This site on a bacterial tetratricopeptide repeat protein poses a mixed chemical problem. Its helices display leucine, methionine and tryptophan close to charged and polar side chains, so an antibody must cover greasy surface without burying polar groups unpartnered.

Target sequence: MSEGEPLCQVGPCVSRTLGLLSHTMGNLDQAVKHFENALAFCRPAGFRPELAWTCCDYAETLRERDGEGDRAKAISLLDESLAISSELGMRP

Starting antibody, heavy and light variable domains: VH: QVQLLESGGGLVQPGGSLRLSCAASGFTSNYDVSSWVRQAPGKGLEWVSGIYGDGESIYYADSVKGRFTISRDNSKNTLYLQMNSLRAEDTAVYYCARLTIDYFDDRITMYWGQGTLVTVSS VL: QSVLTQPPSASGTPGQRVTISCSGSSSNIGRNSVSWYQQLPGTAPKLLIYKNDERHSGVPDRFSGSKSGTSASLAISGLQSEDEADYYCSARDSSIKISVFGGGTKLTVL

This is the structural model for those sequences.
Amino acid sequence: MSEGEPLCQVGPCVSRTLGLLSHTMGNLDQAVKHFENALAFCRPAGFRPELAWTCCDYAETLRERDGEGDRAKAISLLDESLAISSELGMRP
Amino acid sequence: QVQLLESGGGLVQPGGSLRLSCAASGFTSNYDVSSWVRQAPGKGLEWVSGIYGDGESIYYADSVKGRFTISRDNSKNTLYLQMNSLRAEDTAVYYCARLTIDYFDDRITMYWGQGTLVTVSS
Amino acid sequence: QSVLTQPPSASGTPGQRVTISCSGSSSNIGRNSVSWYQQLPGTAPKLLIYKNDERHSGVPDRFSGSKSGTSASLAISGLQSEDEADYYCSARDSSIKISVFGGGTKLTVL
Repeated sequence: MSEGEPLCQVGPCVSRTLGLLSHTMGNLDQAVKHFENALAFCRPAGFRPELAWTCCDYAETLRERDGEGDRAKAISLLDESLAISSELGMRP
Repeated sequence: QVQLLESGGGLVQPGGSLRLSCAASGFTSNYDVSSWVRQAPGKGLEWVSGIYGDGESIYYADSVKGRFTISRDNSKNTLYLQMNSLRAEDTAVYYCARLTIDYFDDRITMYWGQGTLVTVSS
Repeated sequence: QSVLTQPPSASGTPGQRVTISCSGSSSNIGRNSVSWYQQLPGTAPKLLIYKNDERHSGVPDRFSGSKSGTSASLAISGLQSEDEADYYCSARDSSIKISVFGGGTKLTVL
């Protein structure tokens, strides 16, 4: 573990990071799996900023993959992200 | 200031083995994608293998499956490529590459080593 | 031949806009992100573009990427002599389950 680095040491941080890396490398199905893992942690735990970030990143992956049901899910995720971001004063 | 330093290249006979290492220095996350990319003399680039920072997702080019093994040691910040049953067509410069993402601003950075030459010749 | 097809060469004069094409299929470019790499003579490659059109840090905005259907394009506006290099597209192919590079394009600046 590197000294001095905040927060990216916990499970949902790891899962979101792996999702972003998978998407950047073009493996969209793997990215979806990692983002689902991050959501499964963030929603019950109430990690509101991380939940909003994850929803936004996940929606971007789904729009690019554009499989059956992906557009509808991406819209739902973006709505969730915007709601959280507005509540917290974040800009998505 | 992440730097990637490859080592372990050299001359080897067909059927032989080599182990390449790529040591990373500098402060960085252990959650990344690390890859080996090779380039035969005068030829284009080829993805050889990659491994994600969780150690779970690994990929190989079909041309090396069963002969090459990628691994990483996160405690030493080092990537390895064990190359067995080497063939003349494995002759190439082997680069390591590391893709990282800043968690807070999603900025990606890709780092490359200088390459290490592997020559497979009788 | 490469799964992703690029012209083997391209050229332009300083100040011109040039484009380099990358042709693939529905199993790669058609469903997965495209990246572009630059390789100057005698050096390691470097990432220029990822996620189809996002510039890597430090890459000038005269470099741009785009994707349409099963094809991608790298455009370089305001061509400069230091842009003379080999350029590679890359995308994951879902049927063979690994990323592939195009065959490369040697750009000459006249």

All structures and effects on binding here are computed predictions, not measurements. Numbering runs sequentially along each chain. Antibody residues are marked heavy or light, and all others belong to the target. Each variant is made from and compared with the template, the best design so far.

## Variant 1: both chains

The changes are heavy serine 57 to arginine, heavy isoleucine 101 to valine, light serine 35 to asparagine and light tyrosine 50 to isoleucine. Heavy Ser57 grazes Gln30, and heavy Ile101 rests on Leu20 and Leu21. Light Tyr50 lies against Thr24, which light Ser35 just reaches. Is this set predicted to mature affinity?

Result: No, predicted affinity erodes. The variant has no reliable pose, so its contacts cannot show which change is responsible.

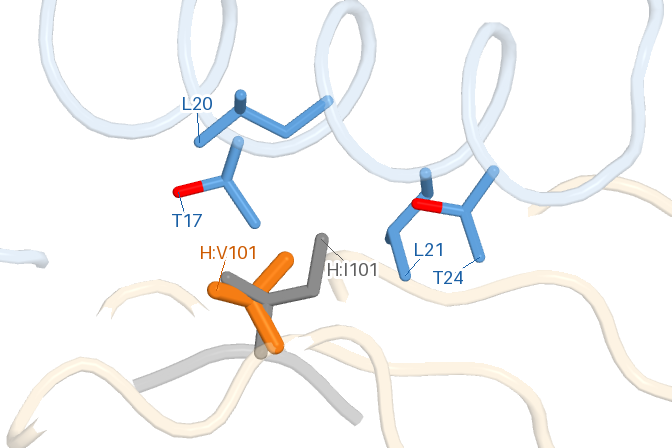
Heavy isoleucine 101 to valine, overlaid on the earlier design's pose near Thr17, Leu20, Leu21 and Thr24, with the old side chain gray, the new one orange and target residues blue. Dashes in these pictures mark polar contacts in a single prediction; a bond that most other predictions lack is treated as absent in the text.

## Variant 2: aromatic exchanges

Heavy tyrosine 52 goes to asparagine, heavy tyrosine 103 to serine, heavy phenylalanine 104 to methionine and light serine 33 to tyrosine. Heavy Tyr52 covers Leu18, Leu21 and Ser22. Heavy Tyr103 sits against Cys8, Cys13, Arg16 and Trp53, hydrogen bonding to Glu50 and, through its backbone, Arg16. Heavy Phe104 touches Leu7 and Trp53, and light Ser33 bonds to Glu64. Is predicted binding better, worse or the same?

Result: Far worse, with no dependable pose. Removing several rings at once may cost too much packing, though no change is tested alone.

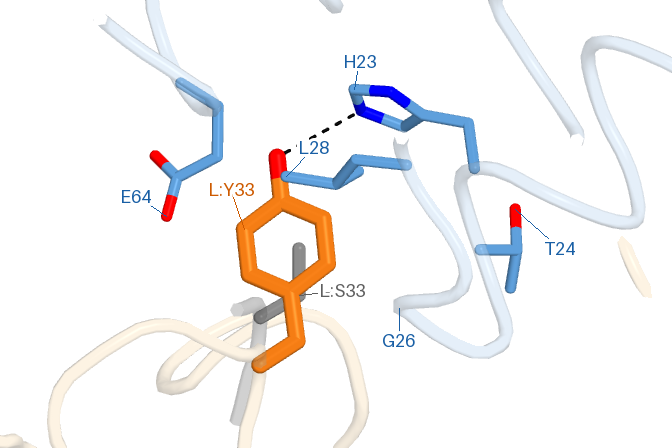
Light serine 33 to tyrosine, with His23, Thr24, Gly26, Leu28 and Glu64.

## Variant 3: heavy 104

Heavy phenylalanine 104 to tyrosine adds a hydroxyl to the ring lying on Leu7 and Trp53. Is this predicted to be worth synthesizing for tighter binding?

Result: Probably not; predicted binding looks unchanged. The tyrosine leaves both partners and only brushes Glu5, suggesting that this packing contributes little.

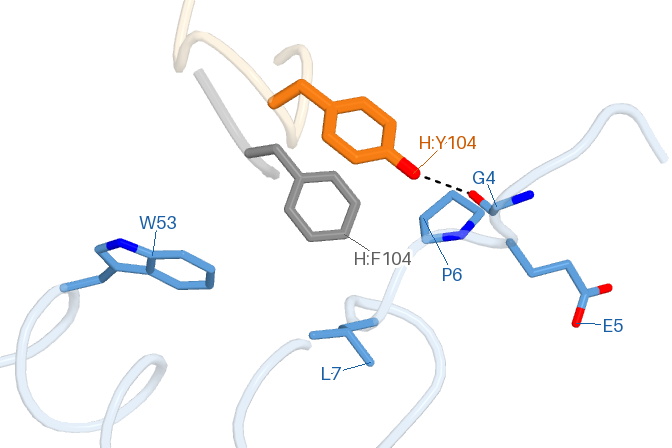
Heavy phenylalanine 104 to tyrosine, with Glu5, Leu7 and Trp53.

## Variant 4: heavy 108

Heavy isoleucine 108 to threonine puts a smaller, polar side chain where the old one skims Thr24. Is weaker binding predicted?

Result: No, comparable binding is predicted. Threonine skims Thr24 too, and so marginal a contact probably tolerates either chemistry. Heavy Phe104 slips off Leu7.

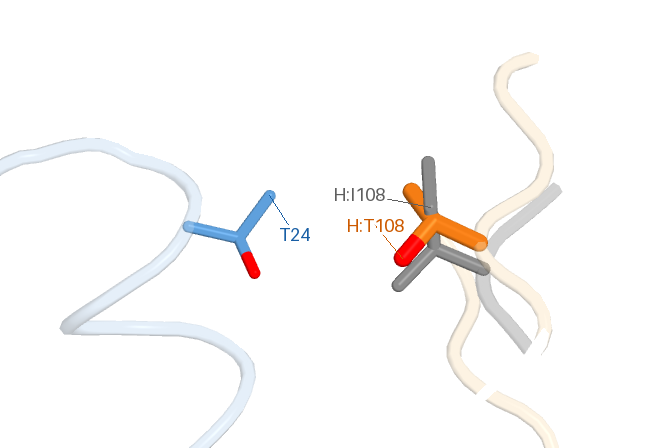
Heavy isoleucine 108 to threonine, beside Thr24.

## Variant 5: heavy 102

Heavy aspartate 102 to glutamate lengthens an acid that has no stable target contact. Keep or toss, on predicted binding?

Result: Either; predicted binding is unaffected, and the template stays. Glutamate finds no partner either, and heavy Phe104 again leaves Leu7.

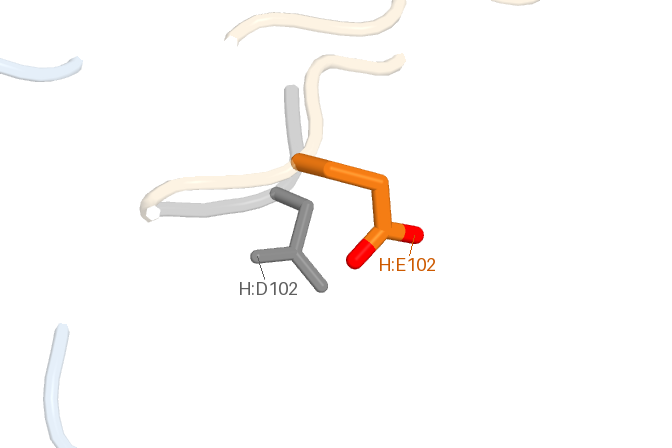
Heavy aspartate 102 to glutamate, with no target residue near enough to draw.

## Variant 6: heavy 52 and 103

Heavy tyrosine 52 to arginine replaces the ring over Leu18, Leu21 and Ser22. Heavy tyrosine 103 to phenylalanine keeps a ring at the position by Cys8, Cys13, Arg16 and Trp53, but removes the hydroxyl available to Glu50. Is the variant expected to keep, gain or lose binding?

Result: It is predicted to lose a great deal, and no trustworthy pose emerges. Arginine may suit this patch poorly, the hydroxyl may matter, or both.

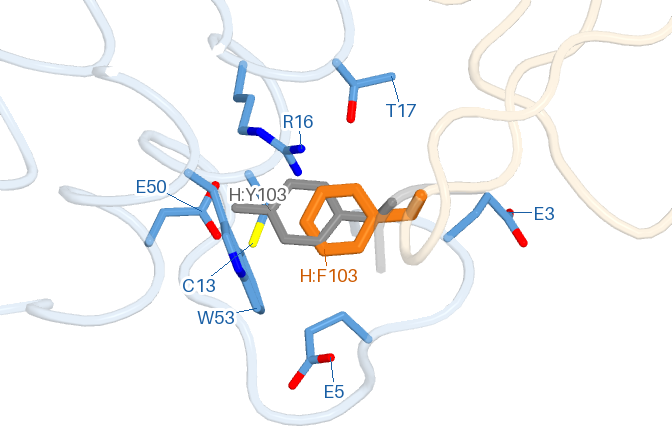
Heavy tyrosine 103 to phenylalanine, with Cys13, Arg16, Glu50 and Trp53.

## Variant 7: light 32

Light asparagine 32 to glycine removes a side chain that only grazes Gly26, Leu28 and Glu64. Would this count as affinity maturation in the model?

Result: Yes, predicted affinity rises greatly, and this becomes the template. Glycine grazes the same residues, while light Ser33 loses its Glu64 bond and heavy Phe104 its Leu7 contact. These contacts do not explain the gain. Glycine may relieve crowding or let the loop adopt a more comfortable shape.

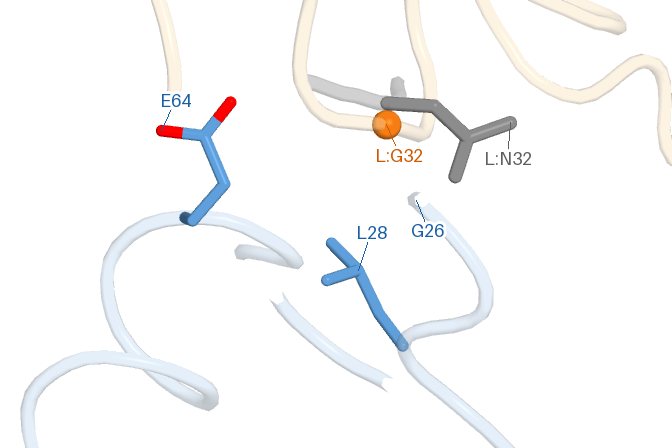
Light asparagine 32 to glycine, with Gly26, Leu28 and Glu64.

## Variant 8: heavy 33 and 101

Heavy valine 33 to tyrosine enlarges a residue touching Leu21 and Met25. Heavy isoleucine 101 to valine trims one touching Thr17, Leu20 and Leu21. Does the model find this better, worse or the same?

Result: Better, and both changes carry forward. Heavy Tyr33 lies on Met25, and heavy Val101 keeps the isoleucine's partners. Aromatic rings often pair well with methionine, which may help here, but the credit cannot be divided.

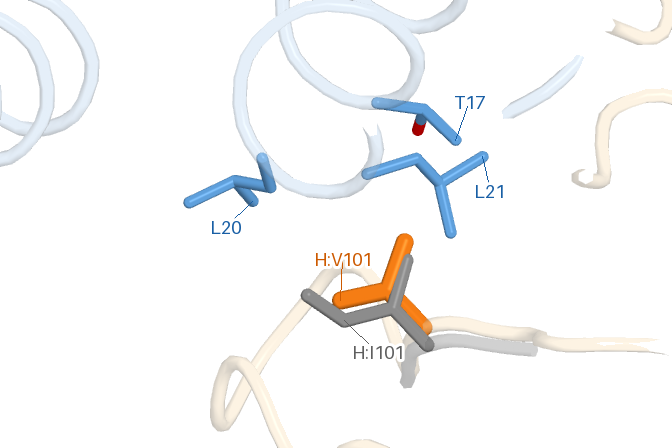
Heavy isoleucine 101 to valine, with Thr17, Leu20 and Leu21.

## Variant 9: four loops

The changes are heavy serine 29 to histidine, heavy aspartate 106 to threonine, light serine 35 to glycine and light arginine 92 to histidine. Heavy Ser29 has no steady partner. Heavy Asp106 forms a salt bridge with Arg16 and touches Leu20, but sits near the like-charged Asp57. Light Ser35 skims Thr24, and light Arg92 lies on Gly26 and Asn27. Is this predicted to be worth making for tighter binding?

Result: Probably not; computed binding is about the same. Heavy Thr106 keeps Leu20, light His92 keeps Gly26 and Asn27, and the other new residues make no lasting contact. Heavy Ser57 and heavy Tyr59 lose bonds to Gln30 and Asn27, respectively. Relief from repulsion by Asp57 may offset the lost salt bridge.

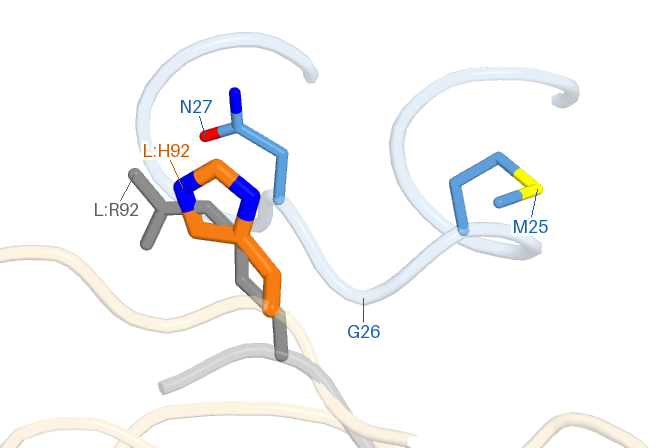
Light arginine 92 to histidine, with Met25, Gly26 and Asn27.

## Variant 10: heavy 52 and 110, light 32 and 92

Heavy tyrosine 52 goes to phenylalanine, heavy methionine 110 to leucine, light glycine 32 to asparagine and light arginine 92 to tyrosine. Heavy Tyr52 covers Leu18, Leu21 and Ser22, while heavy Met110 has no steady contact. Light Gly32 grazes Glu64, and light Arg92 rests on Gly26 and Asn27. Should weaker binding be expected?

Result: Yes, weaker binding is expected. Heavy Phe52 trades Leu18 for Met25, heavy Leu110 remains without a partner, and light Tyr92 keeps the arginine's neighbors. Light Asn32 touches Gly26 and bonds to the Leu28 backbone. Light Ser33 regains Glu64, but light Lys67 loses its salt bridge there, heavy Trp47 leaves Met25 and heavy Val101 leaves Thr17. Given variant 7, the restored asparagine is a reasonable suspect despite its new bond.

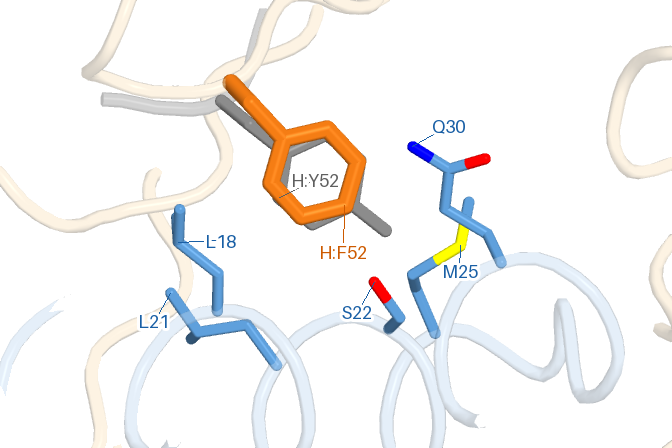
Heavy tyrosine 52 to phenylalanine, with Leu18, Leu21, Ser22 and Met25.

## Variant 11: charge changes

The changes are heavy tyrosine 52 to glutamate, light glutamate 54 to arginine, light arginine 92 to threonine and light serine 99 to arginine. Heavy Tyr52 covers Leu18, Leu21 and Ser22, and light Glu54 sits near the like-charged Glu60. Light Arg92 touches Gly26 and Asn27, and light Ser99 bonds to the Met25 backbone. Keep or toss?

Result: Keep; predicted binding improves, and this becomes the template. Heavy Glu52 hydrogen bonds to Ser22 and His34, and light Arg54 forms a salt bridge with Glu60. Light Thr92 and light Arg99 both bond to the Met25 backbone, while resting on Gly26 and Met25, respectively. Heavy Tyr33 gains Leu21, and the light Gly32 backbone bonds to Glu64, although light Lys67 loses that partner. Turning repulsion into attraction and pairing polar groups plausibly help, but no change is isolated.

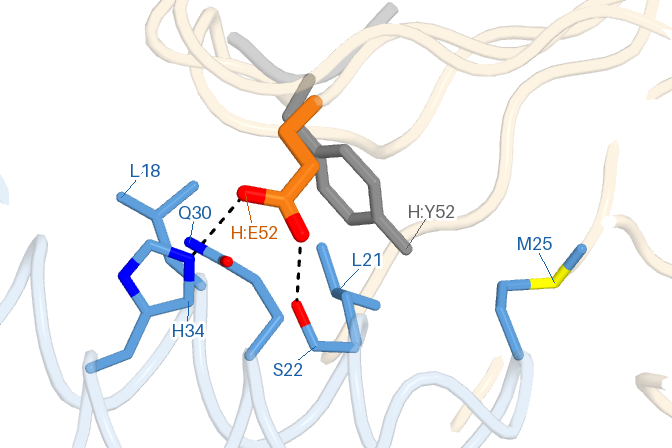
Heavy tyrosine 52 to glutamate, with Leu18, Leu21, Ser22 and His34.

## Variant 12: heavy 27 and 108

Heavy phenylalanine 27 to tyrosine alters a residue without steady target contact, and heavy isoleucine 108 to valine shortens one now resting on Thr24. Is binding expected to be kept, gained or lost?

Result: It is predicted to be kept. Heavy Tyr27 finds no partner, heavy Val108 only skims Thr24, and light Gly32 loses its Glu64 bond. As in variant 4, heavy position 108 seems undemanding.

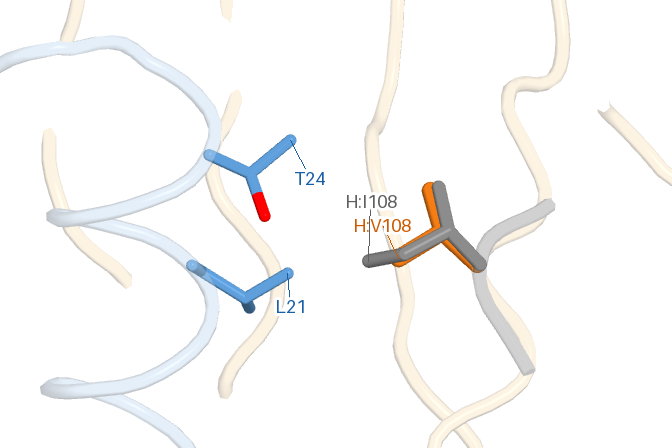
Heavy isoleucine 108 to valine, with Leu21 and Thr24.

## Variant 13: heavy 33

Heavy tyrosine 33 to phenylalanine takes the hydroxyl from the ring on Leu21 and Met25. Is this predicted to mature affinity?

Result: No, predicted affinity stays flat. Phenylalanine keeps Met25 but not Leu21, suggesting that the hydroxyl is dispensable.

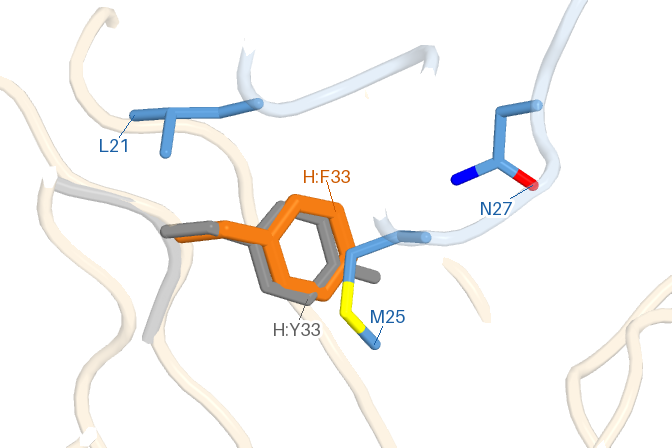
Heavy tyrosine 33 to phenylalanine, with Leu21, Met25 and Asn27.

## Variant 14: heavy 99

Heavy leucine 99 to threonine shrinks a side chain nestled against Leu21, Thr24 and Met25. Is modelled binding better, worse or the same?

Result: About the same. Threonine keeps only Leu21. Heavy Tyr33 leaves Leu21 and the light Gly32 and Ser33 backbones release Glu64, while heavy Tyr31 gains Leu18. The contacts do not readily explain this tolerance.

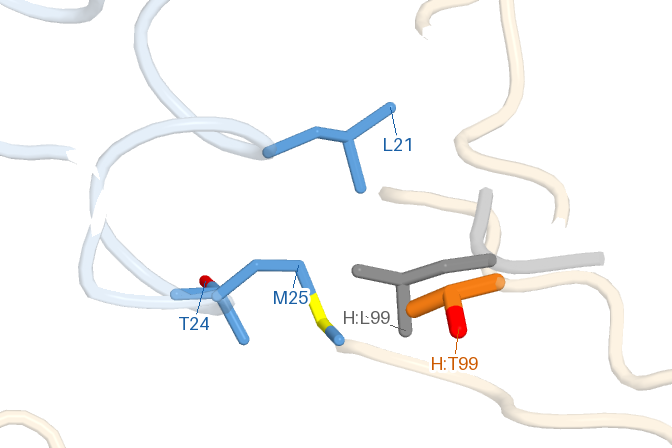
Heavy leucine 99 to threonine, with Leu21, Thr24 and Met25.

## Variant 15: heavy 106 and light 51

Heavy aspartate 106 to asparagine neutralizes the acid that pairs with Arg16, touches Leu20 and neighbors Asp57. Light lysine 51 to asparagine removes a base that lies on His23 and pairs with Glu60. Is this predicted to be worth synthesizing for tighter binding?

Result: Probably not; predicted binding hardly moves. Heavy Asn106 keeps Leu20 and hydrogen bonds to both Arg16 and Asp57, while light Asn51 bonds to Thr24. Light Arg54 loses Glu60, and light Gly32 loses Glu64. The new hydrogen bonds may compensate for the missing salt bridges.

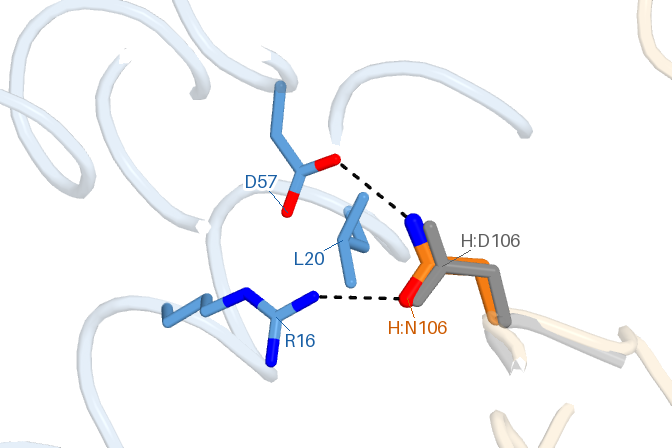
Heavy aspartate 106 to asparagine, with Arg16, Leu20 and Asp57.

## Variant 16: light 52

Light asparagine 52 to valine swaps an amide that hydrogen bonds to Glu64 for a branched hydrocarbon. Is weaker binding predicted?

Result: Yes, weaker binding is predicted. Valine only grazes Glu64 and cannot bond to its carboxylate, the likely cause. Light Ser33 gains a bond to Glu64, but light Gly32 loses one, heavy Tyr33 leaves Leu21 and heavy Tyr59 leaves Asn27.

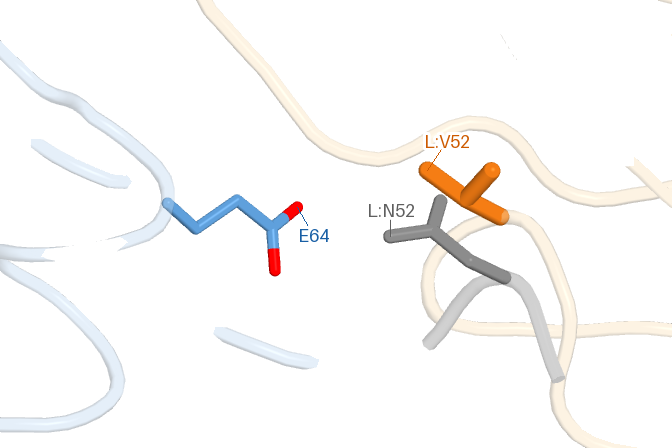
Light asparagine 52 to valine, beside Glu64.

## What this target wants

Variant 11 is the best design overall, with a confidently modelled interface and far better predicted binding than the start. It carries heavy Tyr33, Glu52 and Val101, and light Gly32, Arg54, Thr92 and Arg99.

Final sequence: VH: QVQLLESGGGLVQPGGSLRLSCAASGFTSNYDYSSWVRQAPGKGLEWVSGIEGDGESIYYADSVKGRFTISRDNSKNTLYLQMNSLRAEDTAVYYCARLTVDYFDDRITMYWGQGTLVTVSS VL: QSVLTQPPSASGTPGQRVTISCSGSSSNIGRGSVSWYQQLPGTAPKLLIYKNDRRHSGVPDRFSGSKSGTSASLAISGLQSEDEADYYCSATDSSIKIRVFGGGTKLTVL

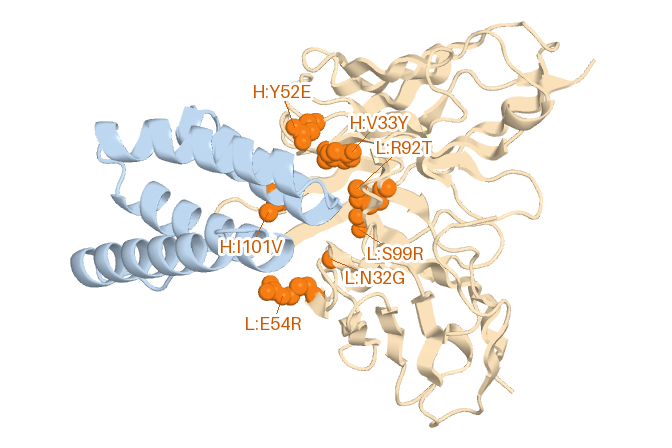
The final complex, with the target pale blue, the antibody pale orange and side chains that differ from the start as orange spheres.

The predictions favor nonpolar cover over Leu20, Leu21 and Met25, supplied by heavy Val101, Leu99, Trp47 and a ring at heavy 33, either tyrosine or phenylalanine. Heavy Tyr103 sits against Cys8, Cys13, Arg16 and Trp53, and is prudent to retain, although it is never changed alone.

Around this patch, the predictions favor matched polar groups. Glutamate at heavy 52 meets Ser22 and His34, arginine at light 54 meets Glu60, and light Thr92 and Arg99 meet the Met25 backbone, all supported as a set. The clearest single preferences are glycine over asparagine at light 32 and asparagine over valine at light 52, both near Glu64. The substitutions tried at heavy 99, 102, 104, 106 and 108 leave predicted binding about level.

The predictions argue against restoring asparagine at light 32, putting a greasy side chain at light 52, and repeating the combinations that replace heavy Tyr52 and Tyr103 together.